Editing a minibinder against a YpoC-like protein

The target is a YpoC-like domain-containing protein from Evansella cellulosilytica.

Target sequence: MLVNKKLWKVPEAFVLSPFYGKGAEITISNDVDFVQGDLFHYDIRLALNCANNTEQPWDNLQTLILKVKNLWLNEGLPTLTQCFHERNRNKARPYMLYYLSLYIQTMIWLQERPVYTLNAIQEQLNHLPYAPMNIRERISFILNSPDHYHSFITLKQLFEESHKKWTIYLMKKN

Starting binder sequence: QSIQDLDVDNEDDALAIRTAIYNFYRAQNAGGAESDDAIAERVVDMTRAELRAALEEVKRANQ

Predicted structure:
């Protein structure tokens, strides 16, 4: 157990509220899949030059978008729907942050590269060829109030719209 | 993987099926009024029943 896990300082490039504050720490695990672990785990592990035992997300882009879609539809969406039905914002918040981070990762990973930095992340996302309309404002809205019902609705819409755009992007790439 | 082996009920085939249908409609529409983006939008919005019917059309054309 301890051999596979170690605590590291989150690099400055990934310090962005509400994901990580200054001085935050992350547990790095060598045995987890690229979608698992603490927020931005895959990308932070690469930035720290830690050993990588996992498959790269961009080895098969079709597998990537299908995996993310299934995680959202089978786990994220039902869990968050129940949290907000119960009016339990505190329970919803970590799931909102996890799925927002996964959404950001997927958007960037489709360019066959890790997330290098969260600096100007709204602008980075907006320049992608599959960016949904108003992504800067929509991401900012979620970042400012991740435990609010309207942020969940916004995140849900982003996943729905983006999966369609990701599919079109890959379909046209051949 | 051969177009003939694609199965609408297999999620692993989903992108390949849509890509085959997209390319088939592009070829039919060469020089036509519908843009590549419009074709792609139409294909991505297809239901499973529509995908099954379109894939069978593609398979017949490639016999």
């Amino acid at each position: 157990m301890l051999v596979n896990k170690k605590l590291w300082k989150v690099p400055e490039a990934f310090v962005l509220s509400p994901f990580y504050g200054k001085g935050a720490e992350i547990t790095i695990s060598n045995d987890v899949d690229f979608v698992q672990g603490d927020l931005f785990h895959y990308d932070i592990r690469l930035a720290l030059n830690c050993a990588n035992n996992t498959e790269q997300p961009w080895d098969n882009l079709q597998t990537l978008i299908l995996k993310v879609k299934n995680l959202w539809l089978n786990e994220g969406l039902p869990t968050l729907t129940q949290c907000f039905h119960e009016r339990n914002r505190n329970k919803a918040r970590p799931y909102m942050l996890y799925y927002l981070s996964l959404y950001i990762q997927t958007m960037i990973w489709l360019q066959e590269r890790p997330v290098y930095t969260l600096n100007a992340i709204q602008e980075q996302l907006n320049h992608l060829p599959y960016a949904p309309m108003n992504i800067r404002e929509r991401i900012s809205f979620i970042l400012n109030s991740p435990d609010h019902y309207h942020s969940f609705i916004t995140l849900k819409q982003l996943f729905e719209e983006s999966h369609k755009k990701w599919t079109i992007y890959l379909m046209k790439k051949n | 993987q051969s177009i003939q082996d694609l199965d609408v009920d297999n999620e692993d085939d989903a992108l390949a099926i849509r890509t085959a249908i997209y390319n088939f409609y592009r070829a039919q529409n060469a020089g036509g009024a519908e843009s590549d983006d419009a074709i792609a939008e139409r294909v991505v919005d297809m239901t499973r029943a529509e995908l099954r019917a379109a894939l069978e059309e593609v398979k017949r054309a490639n016999q």

Every structure and binding outcome here is a computer prediction, and none has been measured.

The first candidate is L15->T. In the binder's first helix, L15 rests against target residues Q62, L170 and M171. Does the edit disrupt association?

Prediction: Yes, association weakens. T15 keeps only Q62, and binder E11 and D12 lose their hydrogen bonds to the target. Threonine is probably too short and polar to span this patch.

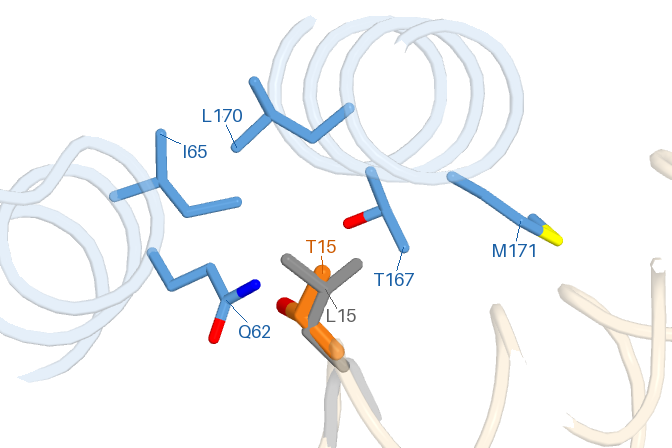
L15->T, with the old side chain gray, the new one orange, and target residues including Q62, L170 and M171 blue. Throughout, dashed lines are the polar contacts of just the one model drawn; a bond that most other predictions lack is treated as absent in the text.

Binder T19, a turn further along, grazes target M171 and N174. Is binding tighter, looser or the same with T19->L?

Prediction: Looser. Leucine settles against both, but binder L15 and V43 lose M171, so the extra bulk may simply displace its neighbors.

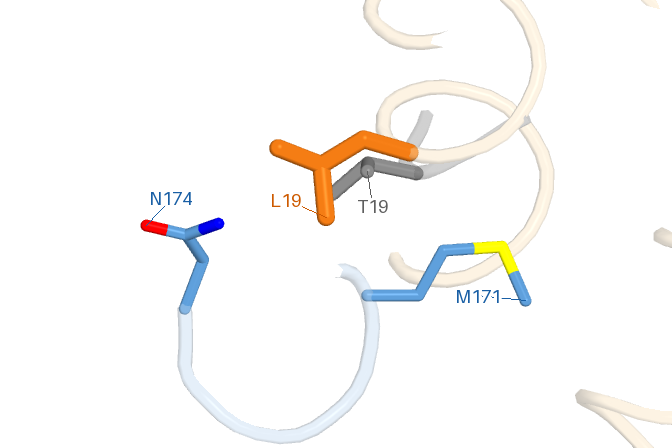
T19->L beside target M171 and N174.

L15->Q/T19->V/E41->A changes both those positions plus E41, a second-helix residue that forms a salt bridge with target K164 and touches I168. Is it better, worse or the same?

Prediction: Far worse. No reliable binding arrangement emerges. Losing a hydrophobic contact and a charge pair together could explain it, though the edits cannot be separated.

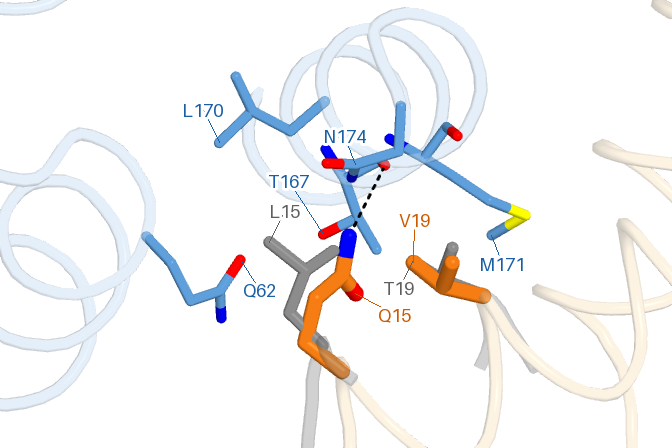
L15->Q/T19->V near target Q62, L170, M171 and N174.

Binder D12 hydrogen-bonds to target Q62 through its backbone, while R18 skims target T167 and M171. How does D12->Y/R18->T/T19->V bind compared with the parent sequence, the best design so far?

Prediction: About equally well, so the edits are dropped. Y12 keeps the backbone bond and adds target L66, T18 meets M171, and V19 meets M171 and N174. These gains may be offset as binder L15 loses M171 and E41 its salt bridge.

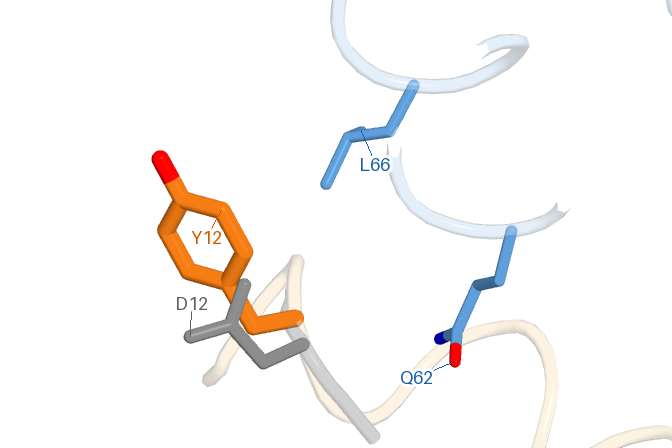
D12->Y beside target Q62 and L66.

Binder N23 brushes target N174, V43 leans on M171, and D45 pairs with K164. Does N23->H/V43->L/D45->S disrupt association?

Prediction: Yes, it weakens. H23 hydrogen-bonds to the N174 backbone and L43 keeps M171, but S45 has no lasting contact. The lost charge pair plausibly outweighs the new bond.

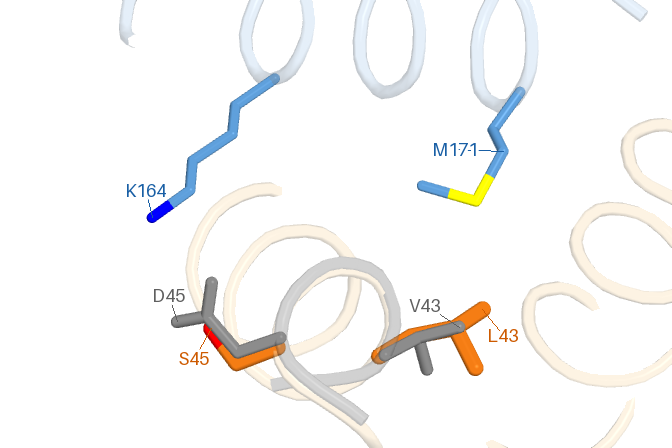
V43->L/D45->S beside target K164 and M171.

Binder E11 lies against target L66 and hydrogen-bonds to N70, a turn from L15. What is the verdict on E11->Q/L15->M?

Prediction: Looser binding. M15 keeps leucine's partners and adds target T167, but Q11 only grazes Q62, L66 and N70. The weakened hold at position 11 seems the likelier cause.

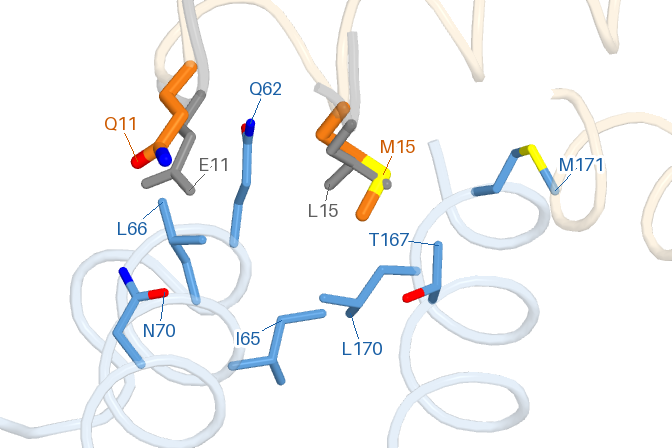
E11->Q/L15->M near target Q62, L66, N70 and L170.

Binder Y22 covers target M171 and K172, and A40, on the second helix, sits against target I168. Is Y22->T/A40->V better, worse or the same?

Prediction: Far worse. The binder finds no dependable placement. Threonine may remove a broad aromatic contact, valine may crowd a close fit, or both.

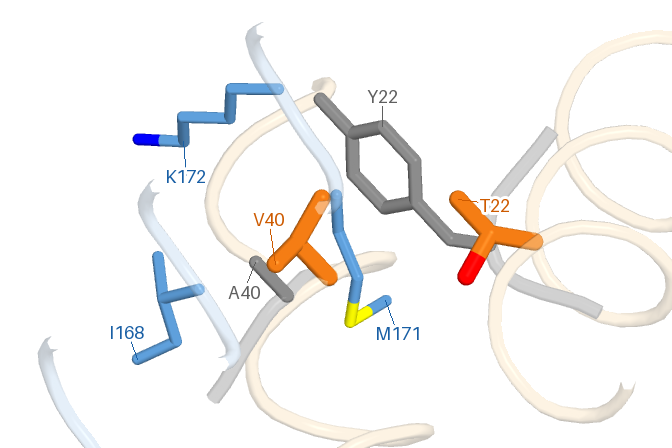
Y22->T/A40->V near target I168, M171 and K172.

Binder D37 and D45 form salt bridges with target K172 and K164 respectively, while V44 touches K164, T167 and I168. How does D37->E/V44->I/D45->N compare with the parent sequence?

Prediction: It binds more weakly. E37 and I44 keep the same partners, but neutral N45 hardly reaches K164, and binder E41 loses its salt bridge and its I168 contact. Leaving that lysine without either acidic partner is probably costly.

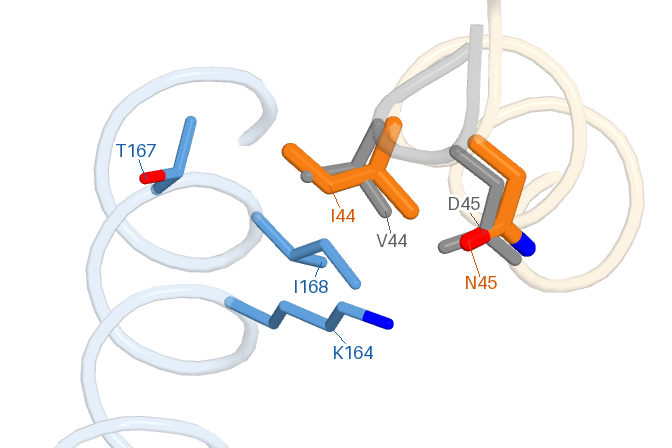
V44->I/D45->N beside target K164, T167 and I168.

E11->L/L15->M replaces the glutamate bonded to target N70 and the leucine spanning Q62, L170 and M171. Does it disrupt association?

Prediction: Yes, association suffers. M15 preserves leucine's contacts, but L11 merely skims Q62. Binder D12 loses its backbone bond, although E41 gains packing against target K164. Leucine cannot supply glutamate's hydrogen bond, which likely matters.

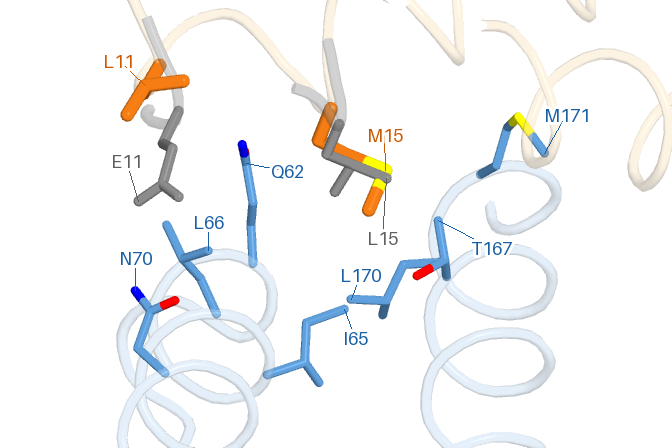
E11->L/L15->M near target Q62, L66, N70 and L170.

Binder R18 makes only glancing contact with target T167 and M171. Is R18->Q tighter, looser or the same?

Prediction: Tighter, and this becomes the parent sequence. Q18 nestles against M171, even as binder L15 loses that residue and E41 loses its salt bridge. A shorter, neutral side chain may suit a methionine on a lysine-rich helix better than positively charged arginine does.

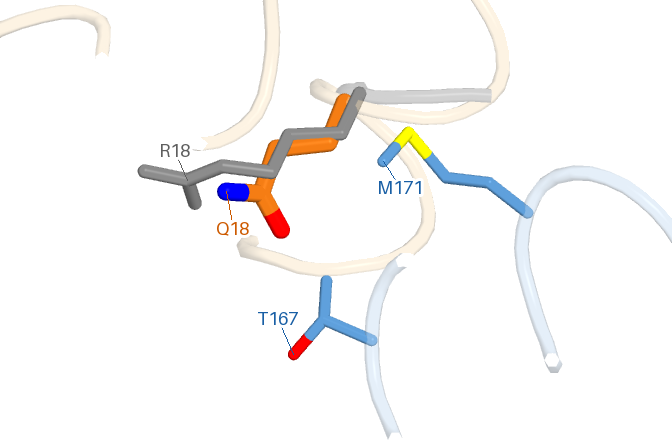
R18->Q beside target T167 and M171.

Binder S2 sits in a loop with no lasting target contact, D12 holds target Q62 by its backbone, and V44 meets K164, T167 and I168. Is S2->P/D12->E/V44->A better, worse or the same?

Prediction: Better, and all three edits carry forward. P2 stays off the interface, E12 only brushes Q62 and L66, and A44 keeps K164 and I168. Binder E41 regains its salt bridge. Perhaps alanine lets the second helix seat better, but no edit is isolated here.

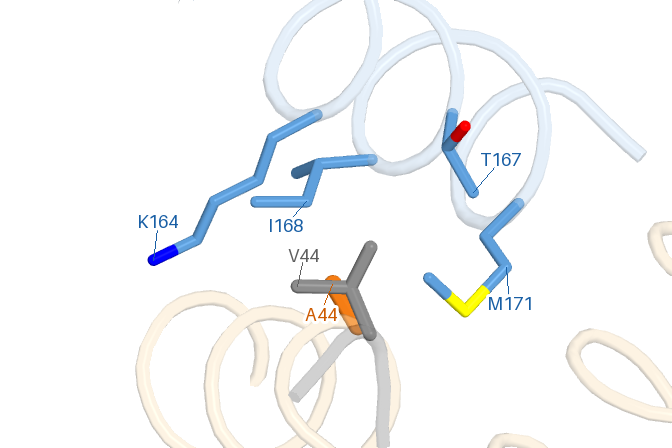
V44->A beside target K164, T167 and I168.

Binder E11 still holds target L66 and N70, while L15 now touches Q62 and L170. How does E11->Y/L15->V compare with the parent sequence?

Prediction: It binds much more weakly. Y11 scarcely reaches L66 and N70, and V15 contacts target Q62, I65 and L66 but not L170. The first helix seems to lose two anchors at once.

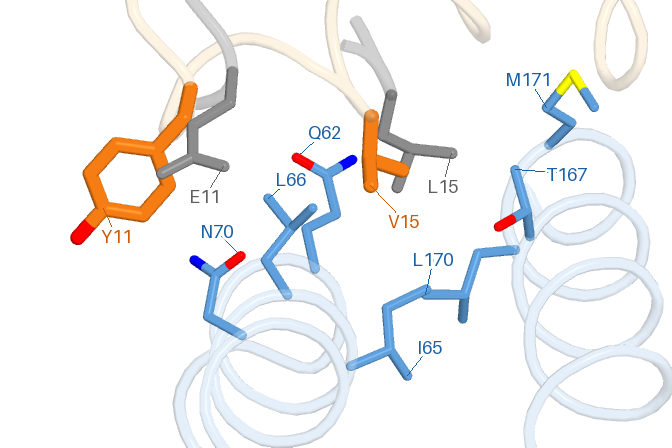
E11->Y/L15->V near target Q62, I65, L66, N70 and L170.

Binder A40 is now tucked against target I168 and K172. Does A40->F disrupt association?

Prediction: Yes, severely. No convincing complex forms. A phenyl ring probably cannot fit where alanine's methyl group sits, however hydrophobic the facing isoleucine is.

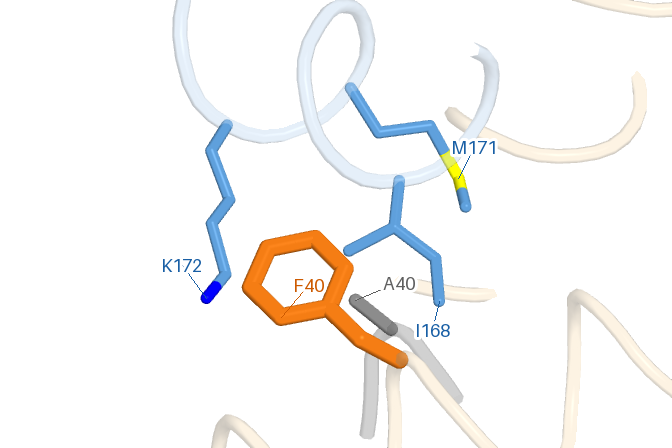
A40->F beside target I168, M171 and K172.

E11->L/E12->P replaces two binder glutamates, the first holding target L66 and N70, the second brushing Q62 and L66. Is binding tighter, looser or the same?

Prediction: Much looser. L11 keeps L66 without the N70 bond, and P12 only grazes L66. Besides that lost bond, proline may distort the helix.

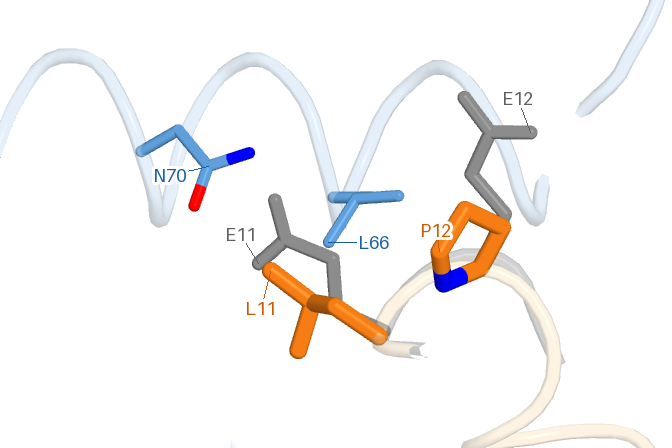
E11->L/E12->P beside target L66 and N70.

Binder P2 has no steady partner, L15 touches target Q62 and L170, and Y22 covers M171 and K172. Is P2->S/L15->H/Y22->F better, worse or the same?

Prediction: Far worse. S2 stays uninvolved, H15 and F22 keep the same partners, H15 adds a hydrogen bond to Q62, and binder E41 gains target I168. These contacts do not explain the drop.

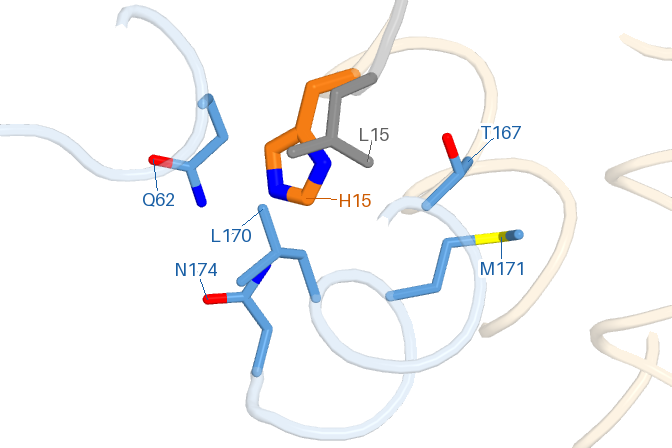
L15->H near target Q62, T167 and L170.

In the binder's first helix, A14 has no lasting target contact and A16 just reaches target Q62. How does A14->I/A16->S compare with the parent sequence?

Prediction: It binds more tightly, and both edits are kept. S16 hydrogen-bonds to Q62, while I14 remains off the interface. A hydroxyl meeting glutamine's amide is the likely benefit, though isoleucine could help indirectly.

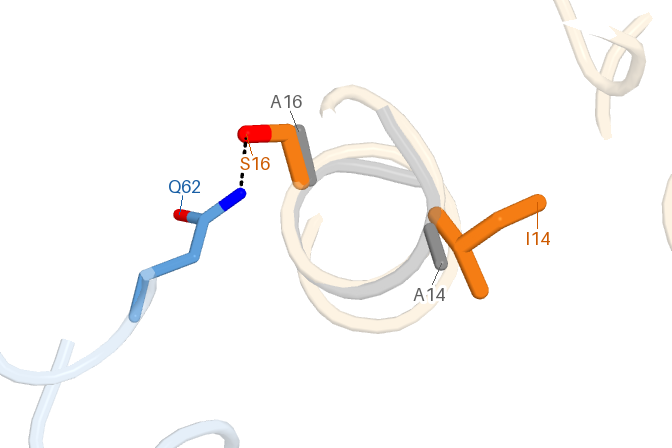
A14->I/A16->S with target Q62.

Binder E12 now bonds to target Q62 through its backbone, Q18 rests on M171, and A44 meets K164 and I168. Does E12->G/Q18->R/A44->V disrupt association?

Prediction: Yes, severely. G12 keeps the backbone bond and V44 adds target T167, but R18 only skims T167 and M171. Binder E11 loses its N70 bond, L15 loses T167, and A40 loses I168. Reversing two earlier edits may unseat the binder, and flexible glycine may weaken its helix.

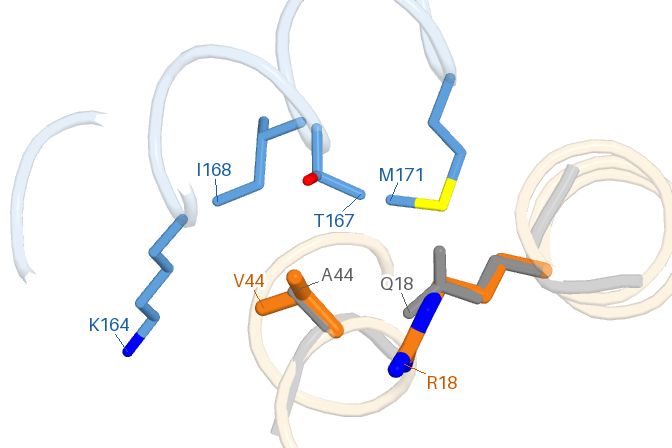
Q18->R/A44->V near target K164, T167, I168 and M171.

The best design carries S2->P/D12->E/A14->I/A16->S/R18->Q/V44->A. It is predicted to bind far better than the start, with a confidently modelled interface.

Final binder sequence: QPIQDLDVDNEEDILSIQTAIYNFYRAQNAGGAESDDAIAERVADMTRAELRAALEEVKRANQ

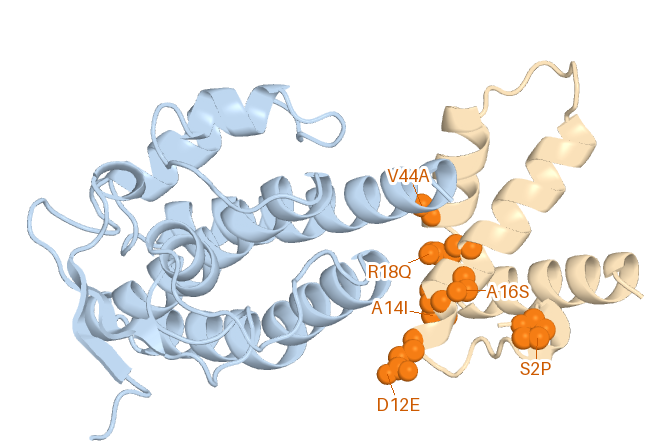
The final complex, with the target pale blue, the binder pale orange, and side chains that differ from the start as orange spheres.

On the binder's first helix, the predictions favor glutamate at 11 for target L66 and N70, and leucine at 15 across Q62, T167 and L170. Target Q62 also takes hydrogen bonds from the backbone at 12 and a serine at 16. Neutral glutamine at 18 suits target M171, and tyrosine at 22 covers M171 and K172.

On the second helix, they favor acidic residues at 37 for target K172 and at 41 and 45 for K164, valine at 43 against M171, and small alanines at 40 and 44 against I168. They argue against bulk at 40, arginine at 18, leucine at 19 and threonine at 15. Other replacements for L15 or E11, a neutral residue at 45, and proline or glycine at 12 also look unfavorable, though that evidence comes only from combined edits.